The target is a DUF402 domain-containing protein. Its binding site combines a helical stretch rich in hydrophobic side chains with neighboring strands and loops, where aromatic and acidic residues lie close together.

Target sequence: MSGSTDPSDNSEWRLLRVQAGERLLWLCVVNPELWTYVYIPDSGRFHLNKGVFVDYVWDGELTYVPIDVQEARDLIAARVGALPPAITSDQRRRYLSDEQLDTEVAFTHVERASRERDAKPES

The starting design is a 68-residue minibinder: LNGLSARELIARTRARFGGDPEVARILNALQRFVDEDAEKDPEFERLLVAVLKKMYRQLSRRARRAAQ

A model of the two together, with the target as the first chain:
Amino acid sequence: MSGSTDPSDNSEWRLLRVQAGERLLWLCVVNPELWTYVYIPDSGRFHLNKGVFVDYVWDGELTYVPIDVQEARDLIAARVGALPPAITSDQRRRYLSDEQLDTEVAFTHVERASRERDAKPES
Amino acid sequence: LNGLSARELIARTRARFGGDPEVARILNALQRFVDEDAEKDPEFERLLVAVLKKMYRQLSRRARRAAQ
Repeated sequence: MSGSTDPSDNSEWRLLRVQAGERLLWLCVVNPELWTYVYIPDSGRFHLNKGVFVDYVWDGELTYVPIDVQEARDLIAARVGALPPAITSDQRRRYLSDEQLDTEVAFTHVERASRERDAKPES
Repeated sequence: LNGLSARELIARTRARFGGDPEVARILNALQRFVDEDAEKDPEFERLLVAVLKKMYRQLSRRARRAAQ
């Protein structure tokens, strides 16, 4: 298995607020392999987003701000990331057909990773 | 870099800069989309090519500065 590191390490799960300048765009979660999922209120789930993934992994135009689960729930309540009303049926299908990640599963991973970092023993 | 596919750009970047663990990690993430073929979206391929060219150029500049 060339090029792989320990796949069981969940320390890299993180929630991000995605912004263009001051404009809040999306709630996002990134897994240990850097795959990037964007929350879409219309489905209530995170969806793999190839455009955001490419922007995230290398020197993109957007700002990614780490957040905790509580802030992520606040963003969900505010319907951050709702699909534009002008979007066509085909565009909507495309956004919603990408690989999905259950919201509570994502939060569980993030909270576990956060507790592990915060509980690091003082030597 | 002109005319190279995303797959060729990944291979070239890995050959030259893959010794850097952060570069290798990014390249591994990008490689999966190329390997699965099911994600052959011309718009996404164009995006990957653009990002990989930018990455390669920036890494080359960093390597030249480090050599001085």

The binder meets the site with its second and third helices. On helix 2, I26, A29, L30, R32 and F33 cover a surface that includes target L34, W35, L48 and F53, while binder E39 forms a salt bridge with target K50. On helix 3, F44, L47 and V51 rest against target V54, and binder K54, M55, Q58 and L59 gather around target W58.

All structures and binding outcomes here are computed predictions rather than measurements. Each round makes substitutions in the parent, the best design so far, and compares the variant with it. Substitutions always refer to the binder.

## Round 1: N28→H/A29→P

With N28→H/A29→P, predicted binding is weaker. In the parent's helix 2, N28 has no steady partner and A29 lies against target F53. The variant cannot be placed reliably. Proline may disrupt the helix, though its effect is not separated from the histidine's.

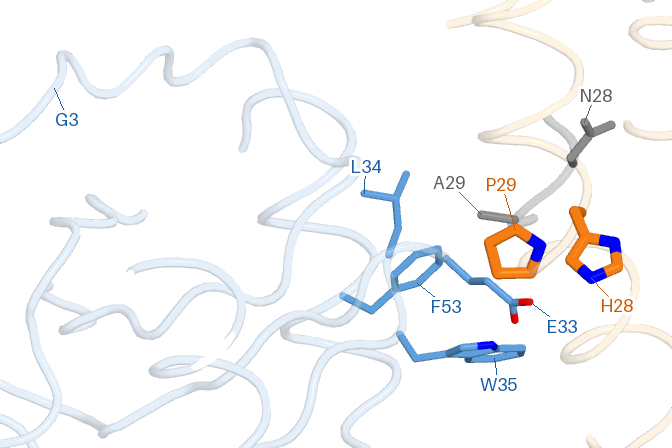
N28→H/A29→P near target L34, W35 and F53, with old side chains gray, new ones orange and target residues blue. Each close-up shows one of several predicted models, with close polar atoms joined by dashes; the text counts only contacts that most of the models share.

## Round 2: R62→I

R62→I weakens predicted binding. This helix 3 arginine only grazes target W58, yet the isoleucine variant has no dependable binding orientation. So marginal a contact does not explain the loss.

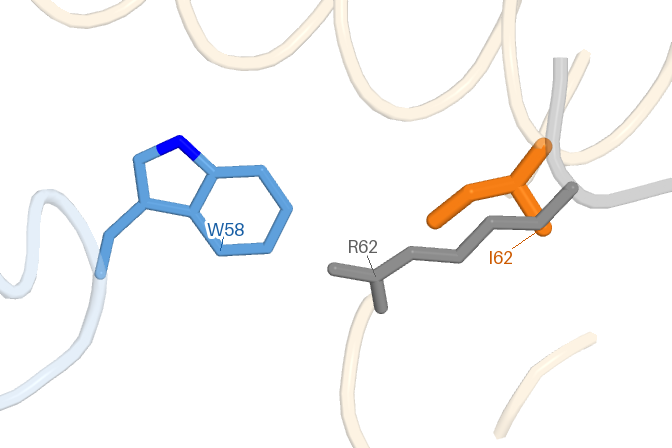
R62→I beside target W58.

## Round 3: R25→H

R25→H gives stronger predicted binding and joins the parent. Arginine, early in helix 2, merely brushes target P32 and L34. Histidine hydrogen-bonds to the P32 backbone and sits against L34, suggesting that a compact polar ring fits here better than a long, flexible chain. Elsewhere, helix 2 gains packing against target L34 and W35, while helix 3 loses some against target V54 and W58.

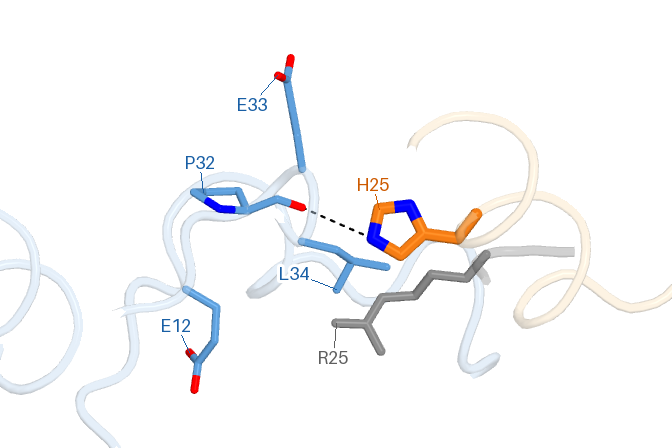
R25→H with target P32, E33 and L34.

## Round 4: R32→Q

After R32→Q, predicted binding is much weaker. The parent's arginine, on helix 2, forms a salt bridge with target E33 and leans on target W35. Glutamine is shorter and neutral, so lost charge and reach may explain why the variant's placement becomes uncertain.

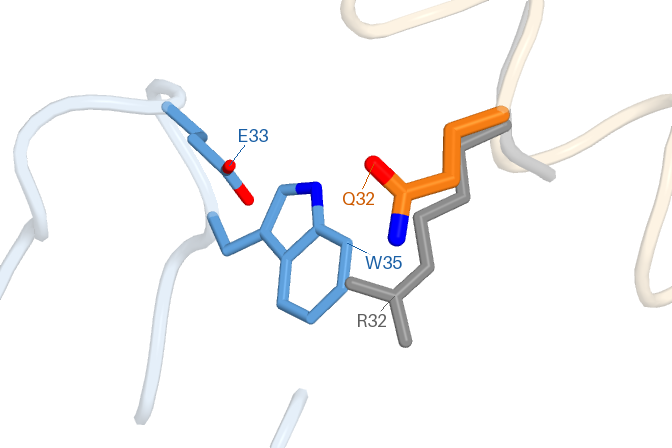
R32→Q overlaid on the parent's pose, near target E33 and W35.

## Round 5: A29→I/V51→L

The pair A29→I/V51→L makes predicted binding far weaker. Binder A29 nestles against target L34 and F53, and binder V51 against target V54. No convincing complex emerges for the variant. Both replacements are larger, so either could crowd an already close fit.

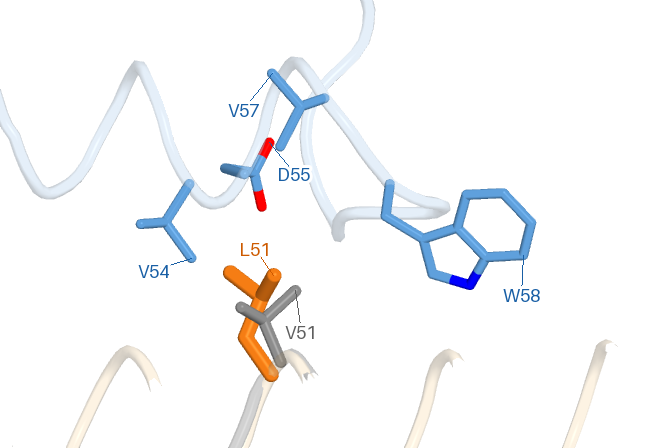
V51→L superimposed on the parent's pose, with target V54, V57 and W58.

## Round 6: H25→W/I26→Q

For H25→W/I26→Q, predicted binding is much weaker, and the docking is uncertain. Tryptophan may be too bulky where H25 bonds to the backbone of target P32. Glutamine, meanwhile, puts a polar amide where I26 meets the hydrophobic target residues V57 and W58. Either could be responsible.

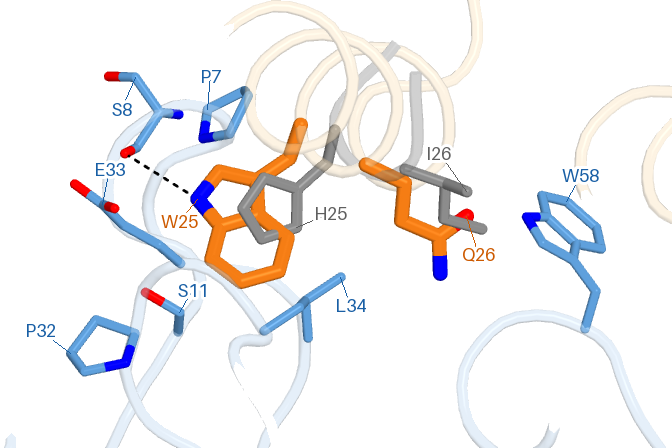
H25→W/I26→Q near target P32, L34 and W58.

## Round 7: P21→L/Q58→S

P21→L/Q58→S sharply weakens predicted binding. P21, at the start of helix 2, scarcely reaches target S2, whereas binder Q58 hydrogen-bonds to target W58 and D59. The variant has no reliable pose. Serine may be too short for those bonds, and removing proline could also alter how the helix begins.

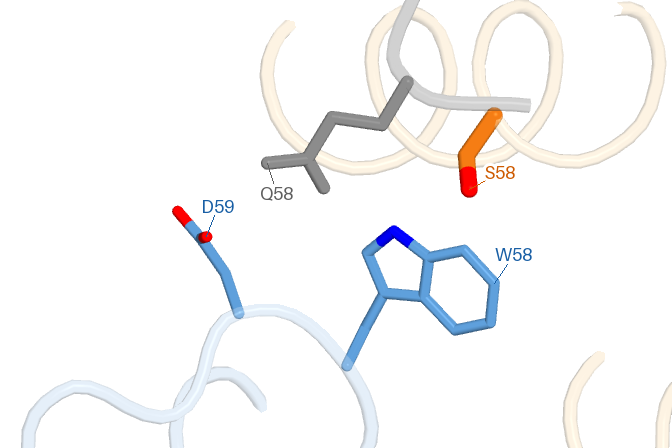
Q58→S beside target W58 and D59.

## Round 8: F33→A/E36→R

With F33→A/E36→R, predicted binding is much stronger, and both helix 2 substitutions carry forward. F33 spans target W35, L48, K50 and F53, while alanine touches just W35 and F53. E36 has no steady contact, but arginine lies against target W35 and forms a salt bridge with target E99.

Binder R32 also shifts from target W35 to hydrogen-bond with the target E33 backbone, and binder F44 reaches target F53. Less bulk may let the helix settle while arginine adds an anchor, but this round cannot divide the credit.

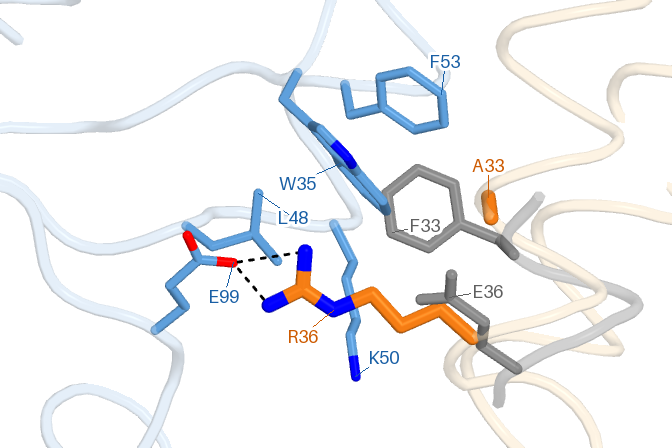
F33→A/E36→R among target W35, L48, K50, F53 and E99.

## Round 9: A33→K/L47→W

A33→K/L47→W leaves predicted binding far weaker. In the parent, A33 faces target W35 and F53, and L47 on helix 3 meets target V54. The variant's position is unresolved. A charge against the aromatic rings or an oversized tryptophan could each spoil the fit.

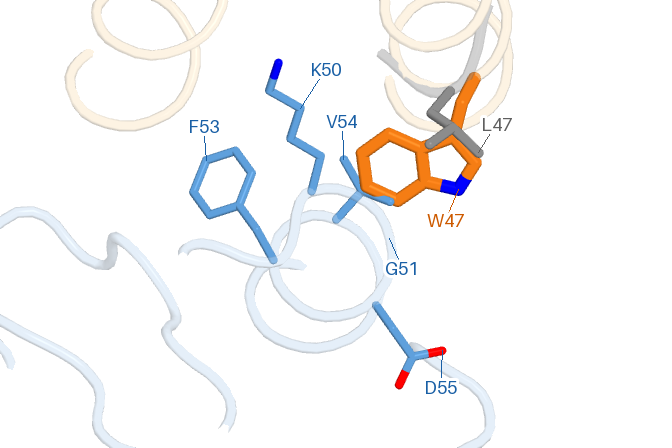
L47→W laid over the parent's pose, near target K50, F53 and V54.

## Round 10: K54→R

Under K54→R, predicted binding is essentially unchanged, so the parent keeps lysine. This helix 3 residue rests on target W58 and D59 and hydrogen-bonds to the D59 backbone. Arginine bonds to the W58 backbone instead, apparently an even trade between two positively charged donors.

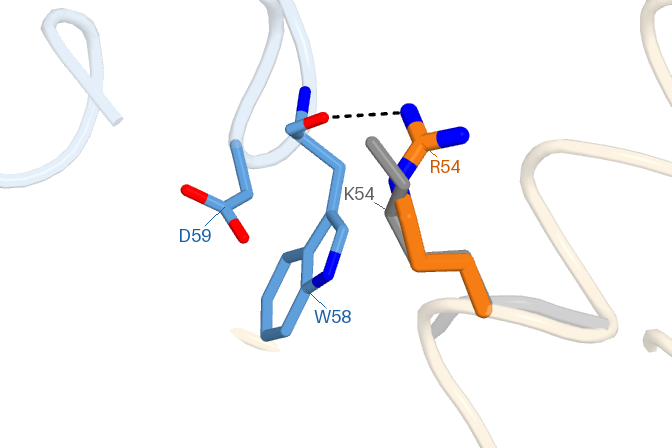
K54→R with target W58 and D59.

## Round 11: I26→A/F44→R

Combining I26→A/F44→R greatly weakens predicted binding, and no trustworthy pose results. Alanine removes most of the side chain that covers target V57 and W58. On helix 3, F44 lies against target K50 and F53, where arginine could be repelled by the lysine. Both changes are plausible causes.

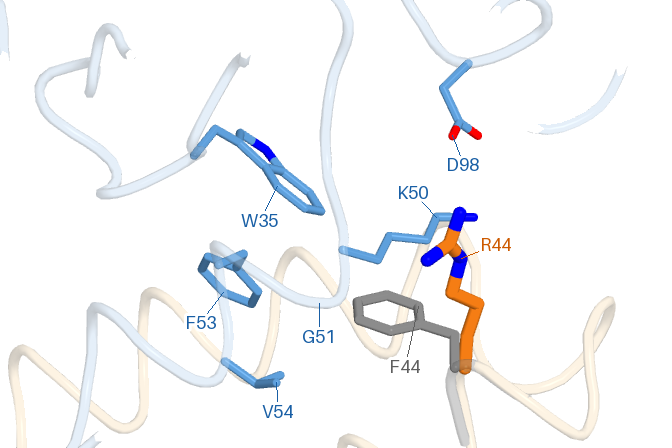
F44→R overlaid on the parent's pose, near target W35, K50 and F53.

## Round 12: A33→V

A33→V alone makes predicted binding much weaker. Valine touches target W35 and F53 just as alanine does, so the contact partners do not explain the difference. Its branched side chain probably needs more room than this spot offers, and it also favors helices less than alanine does.

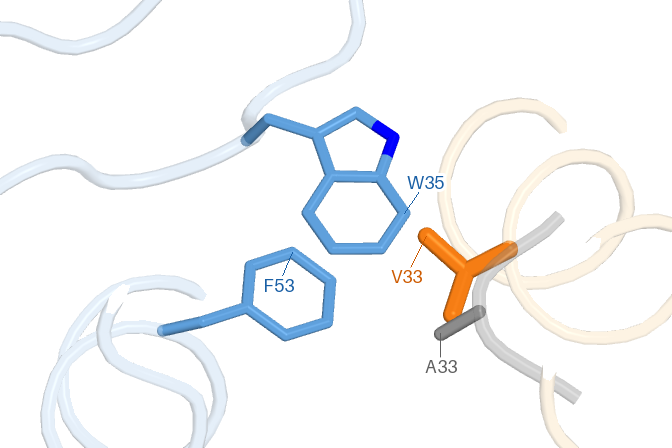
A33→V against target W35 and F53.

## Round 13: K54→F

With K54→F, predicted binding is far weaker. Phenylalanine still meets target W58 but loses lysine's contact with target D59, including the backbone hydrogen bond. Since arginine is tolerated, the position seems to need a hydrogen-bond donor or positive charge beside this loop.

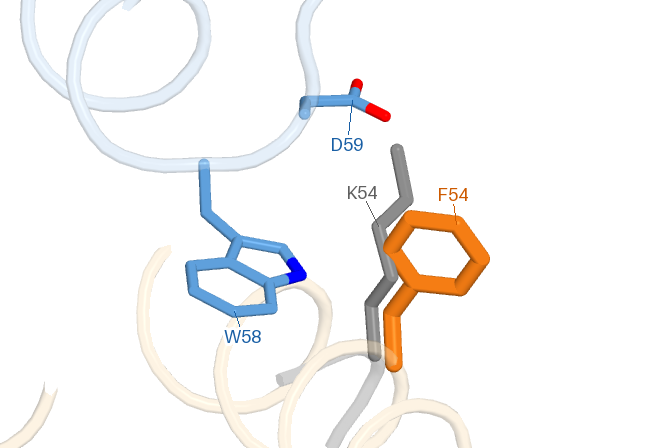
K54→F near target W58 and D59.

## Round 14: F44→L/Q58→E

F44→L/Q58→E yields much weaker predicted binding. Leucine keeps contact with target K50 but not F53. Glutamate rests on target W58 without glutamine's hydrogen bonds to W58 and D59, and binder K54 loses its W58 packing and D59 backbone bond. Repulsion from target D59 may contribute, as may the missing aromatic ring.

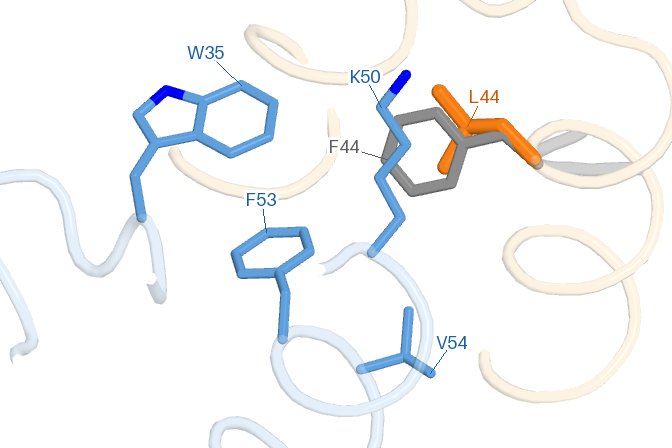
F44→L among target W35, K50, F53 and V54.

## Round 15: R32→E/L48→W

After R32→E/L48→W, predicted binding is far weaker, with no well-defined complex. R32 contacts target E33 and bonds to its backbone, so glutamate would bring like charges together. Binder L48, on helix 3, only skims target F53 and V54, but tryptophan there could crowd the interface or the binder's own core.

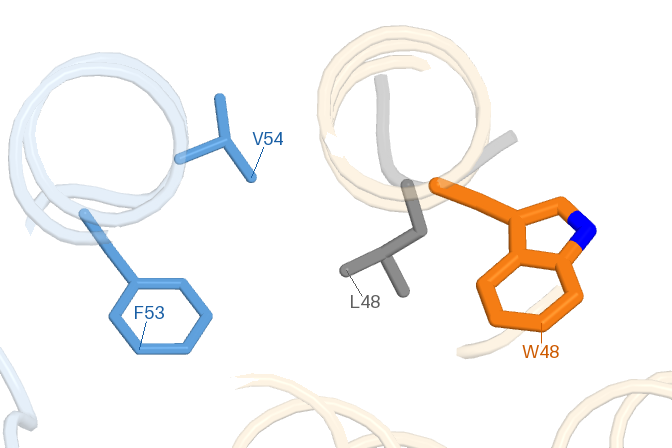
L48→W superimposed on the parent's pose, beside target F53 and V54.

## Round 16: A33→Y/M55→Y

A33→Y/M55→Y weakens predicted binding greatly. Large rings replace the alanine facing target W35 and F53 and the flexible helix 3 methionine on target W58, and the variant cannot be docked with confidence. Crowding at binder position 33 would agree with round 12, although M55→Y may also matter.

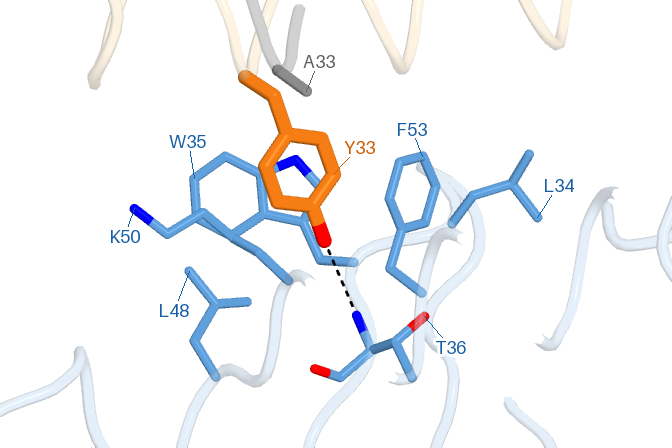
A33→Y near target W35, L48, K50 and F53.

## Round 17: A33→F/R36→Y

For A33→F/R36→Y, predicted binding is much weaker. Phenylalanine reaches target L48, K50 and F53. Tyrosine covers target W35, L48 and K50 and hydrogen-bonds to target D98 and the E99 backbone. However, the salt bridge to E99 disappears, and binder F44 leaves target F53. Extensive contacts evidently need not mean a better fit, perhaps because the added bulk changes how the helices sit.

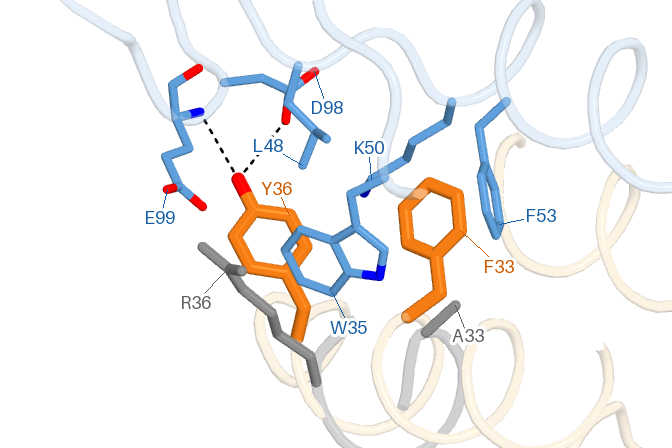
A33→F/R36→Y with target W35, L48, K50, F53, D98 and E99.

## Round 18: K54→R/Q58→K

K54→R/Q58→K gives weaker predicted binding. The new lysine lies against target W58 and D59, trading glutamine's hydrogen bonds for a salt bridge with D59, while the arginine hardly reaches either residue. Because K54→R alone is neutral, the cost probably comes from Q58→K or from the combination.

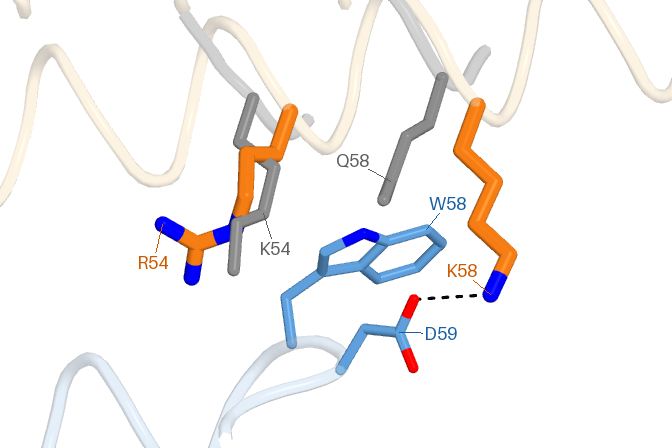
K54→R/Q58→K beside target W58 and D59.

## Round 19: D37→H/L48→I

With D37→H/L48→I, predicted binding is stronger, and both substitutions are kept. On helix 2, D37 forms a salt bridge with target K50, whereas histidine rests against target W35. Binder position 48 stays peripheral, with isoleucine just brushing target V54, and binder R36 loses its salt bridge to target E99. Ring packing on W35 may outweigh the lost charge pairs, but neither substitution is tested alone.

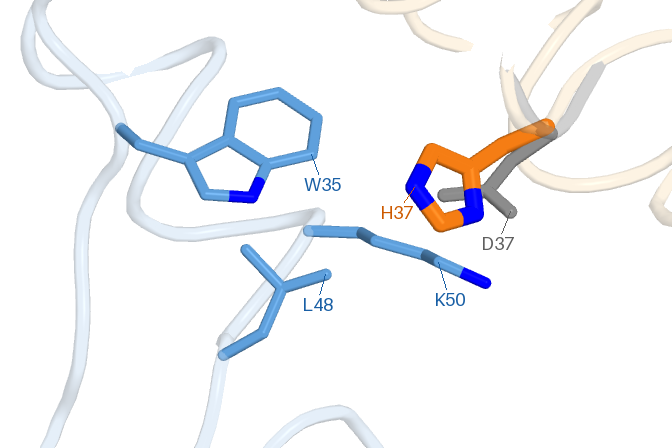
D37→H near target W35, L48 and K50.

## What the predictions favor

The best design of the series carries R25→H/F33→A/E36→R/D37→H/L48→I, and its predicted binding is much stronger than the starting design's, with a confidently modelled interface.

Final sequence: LNGLSARELIARTRARFGGDPEVAHILNALQRAVDRHAEKDPEFERLIVAVLKKMYRQLSRRARRAAQ

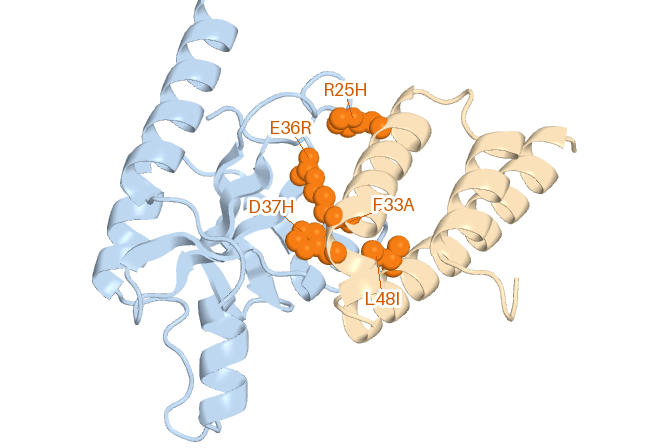
The final complex, with the target pale blue, the binder pale orange and side chains that differ from the start as orange spheres.

On helix 2, the predictions favor small side chains where the binder faces target L34, W35 and F53. The evidence is clearest for alanine at position 33, while that for A29 comes only from paired substitutions. Larger hydrophobic binder residues surround them: I26 on target V57 and W58, L30 on F53, F44 on W35, K50 and F53, L47 and V51 on V54, and M55 and L59 on W58.

At the edges, the favored side chains make polar contacts with the target's loops. Binder H25 bonds to the backbone of target N10 and P32, and binder R32 pairs with target E33. Lysine or arginine at binder position 54 and glutamine at 58 engage target W58 and D59. Binder H37 adds a ring against target W35, and binder D41 pairs with target K50. Binder R36 arrives as part of a large gain but has no steady contact in the final model.

The predictions argue against added bulk at binder position 33, loss of the positive charge at 32, and a nonpolar ring at 54. With less certainty, since the substitutions come in pairs, they also discourage proline within helix 2, enlarging the closely packed hydrophobic residues, and replacing I26, F44 or Q58.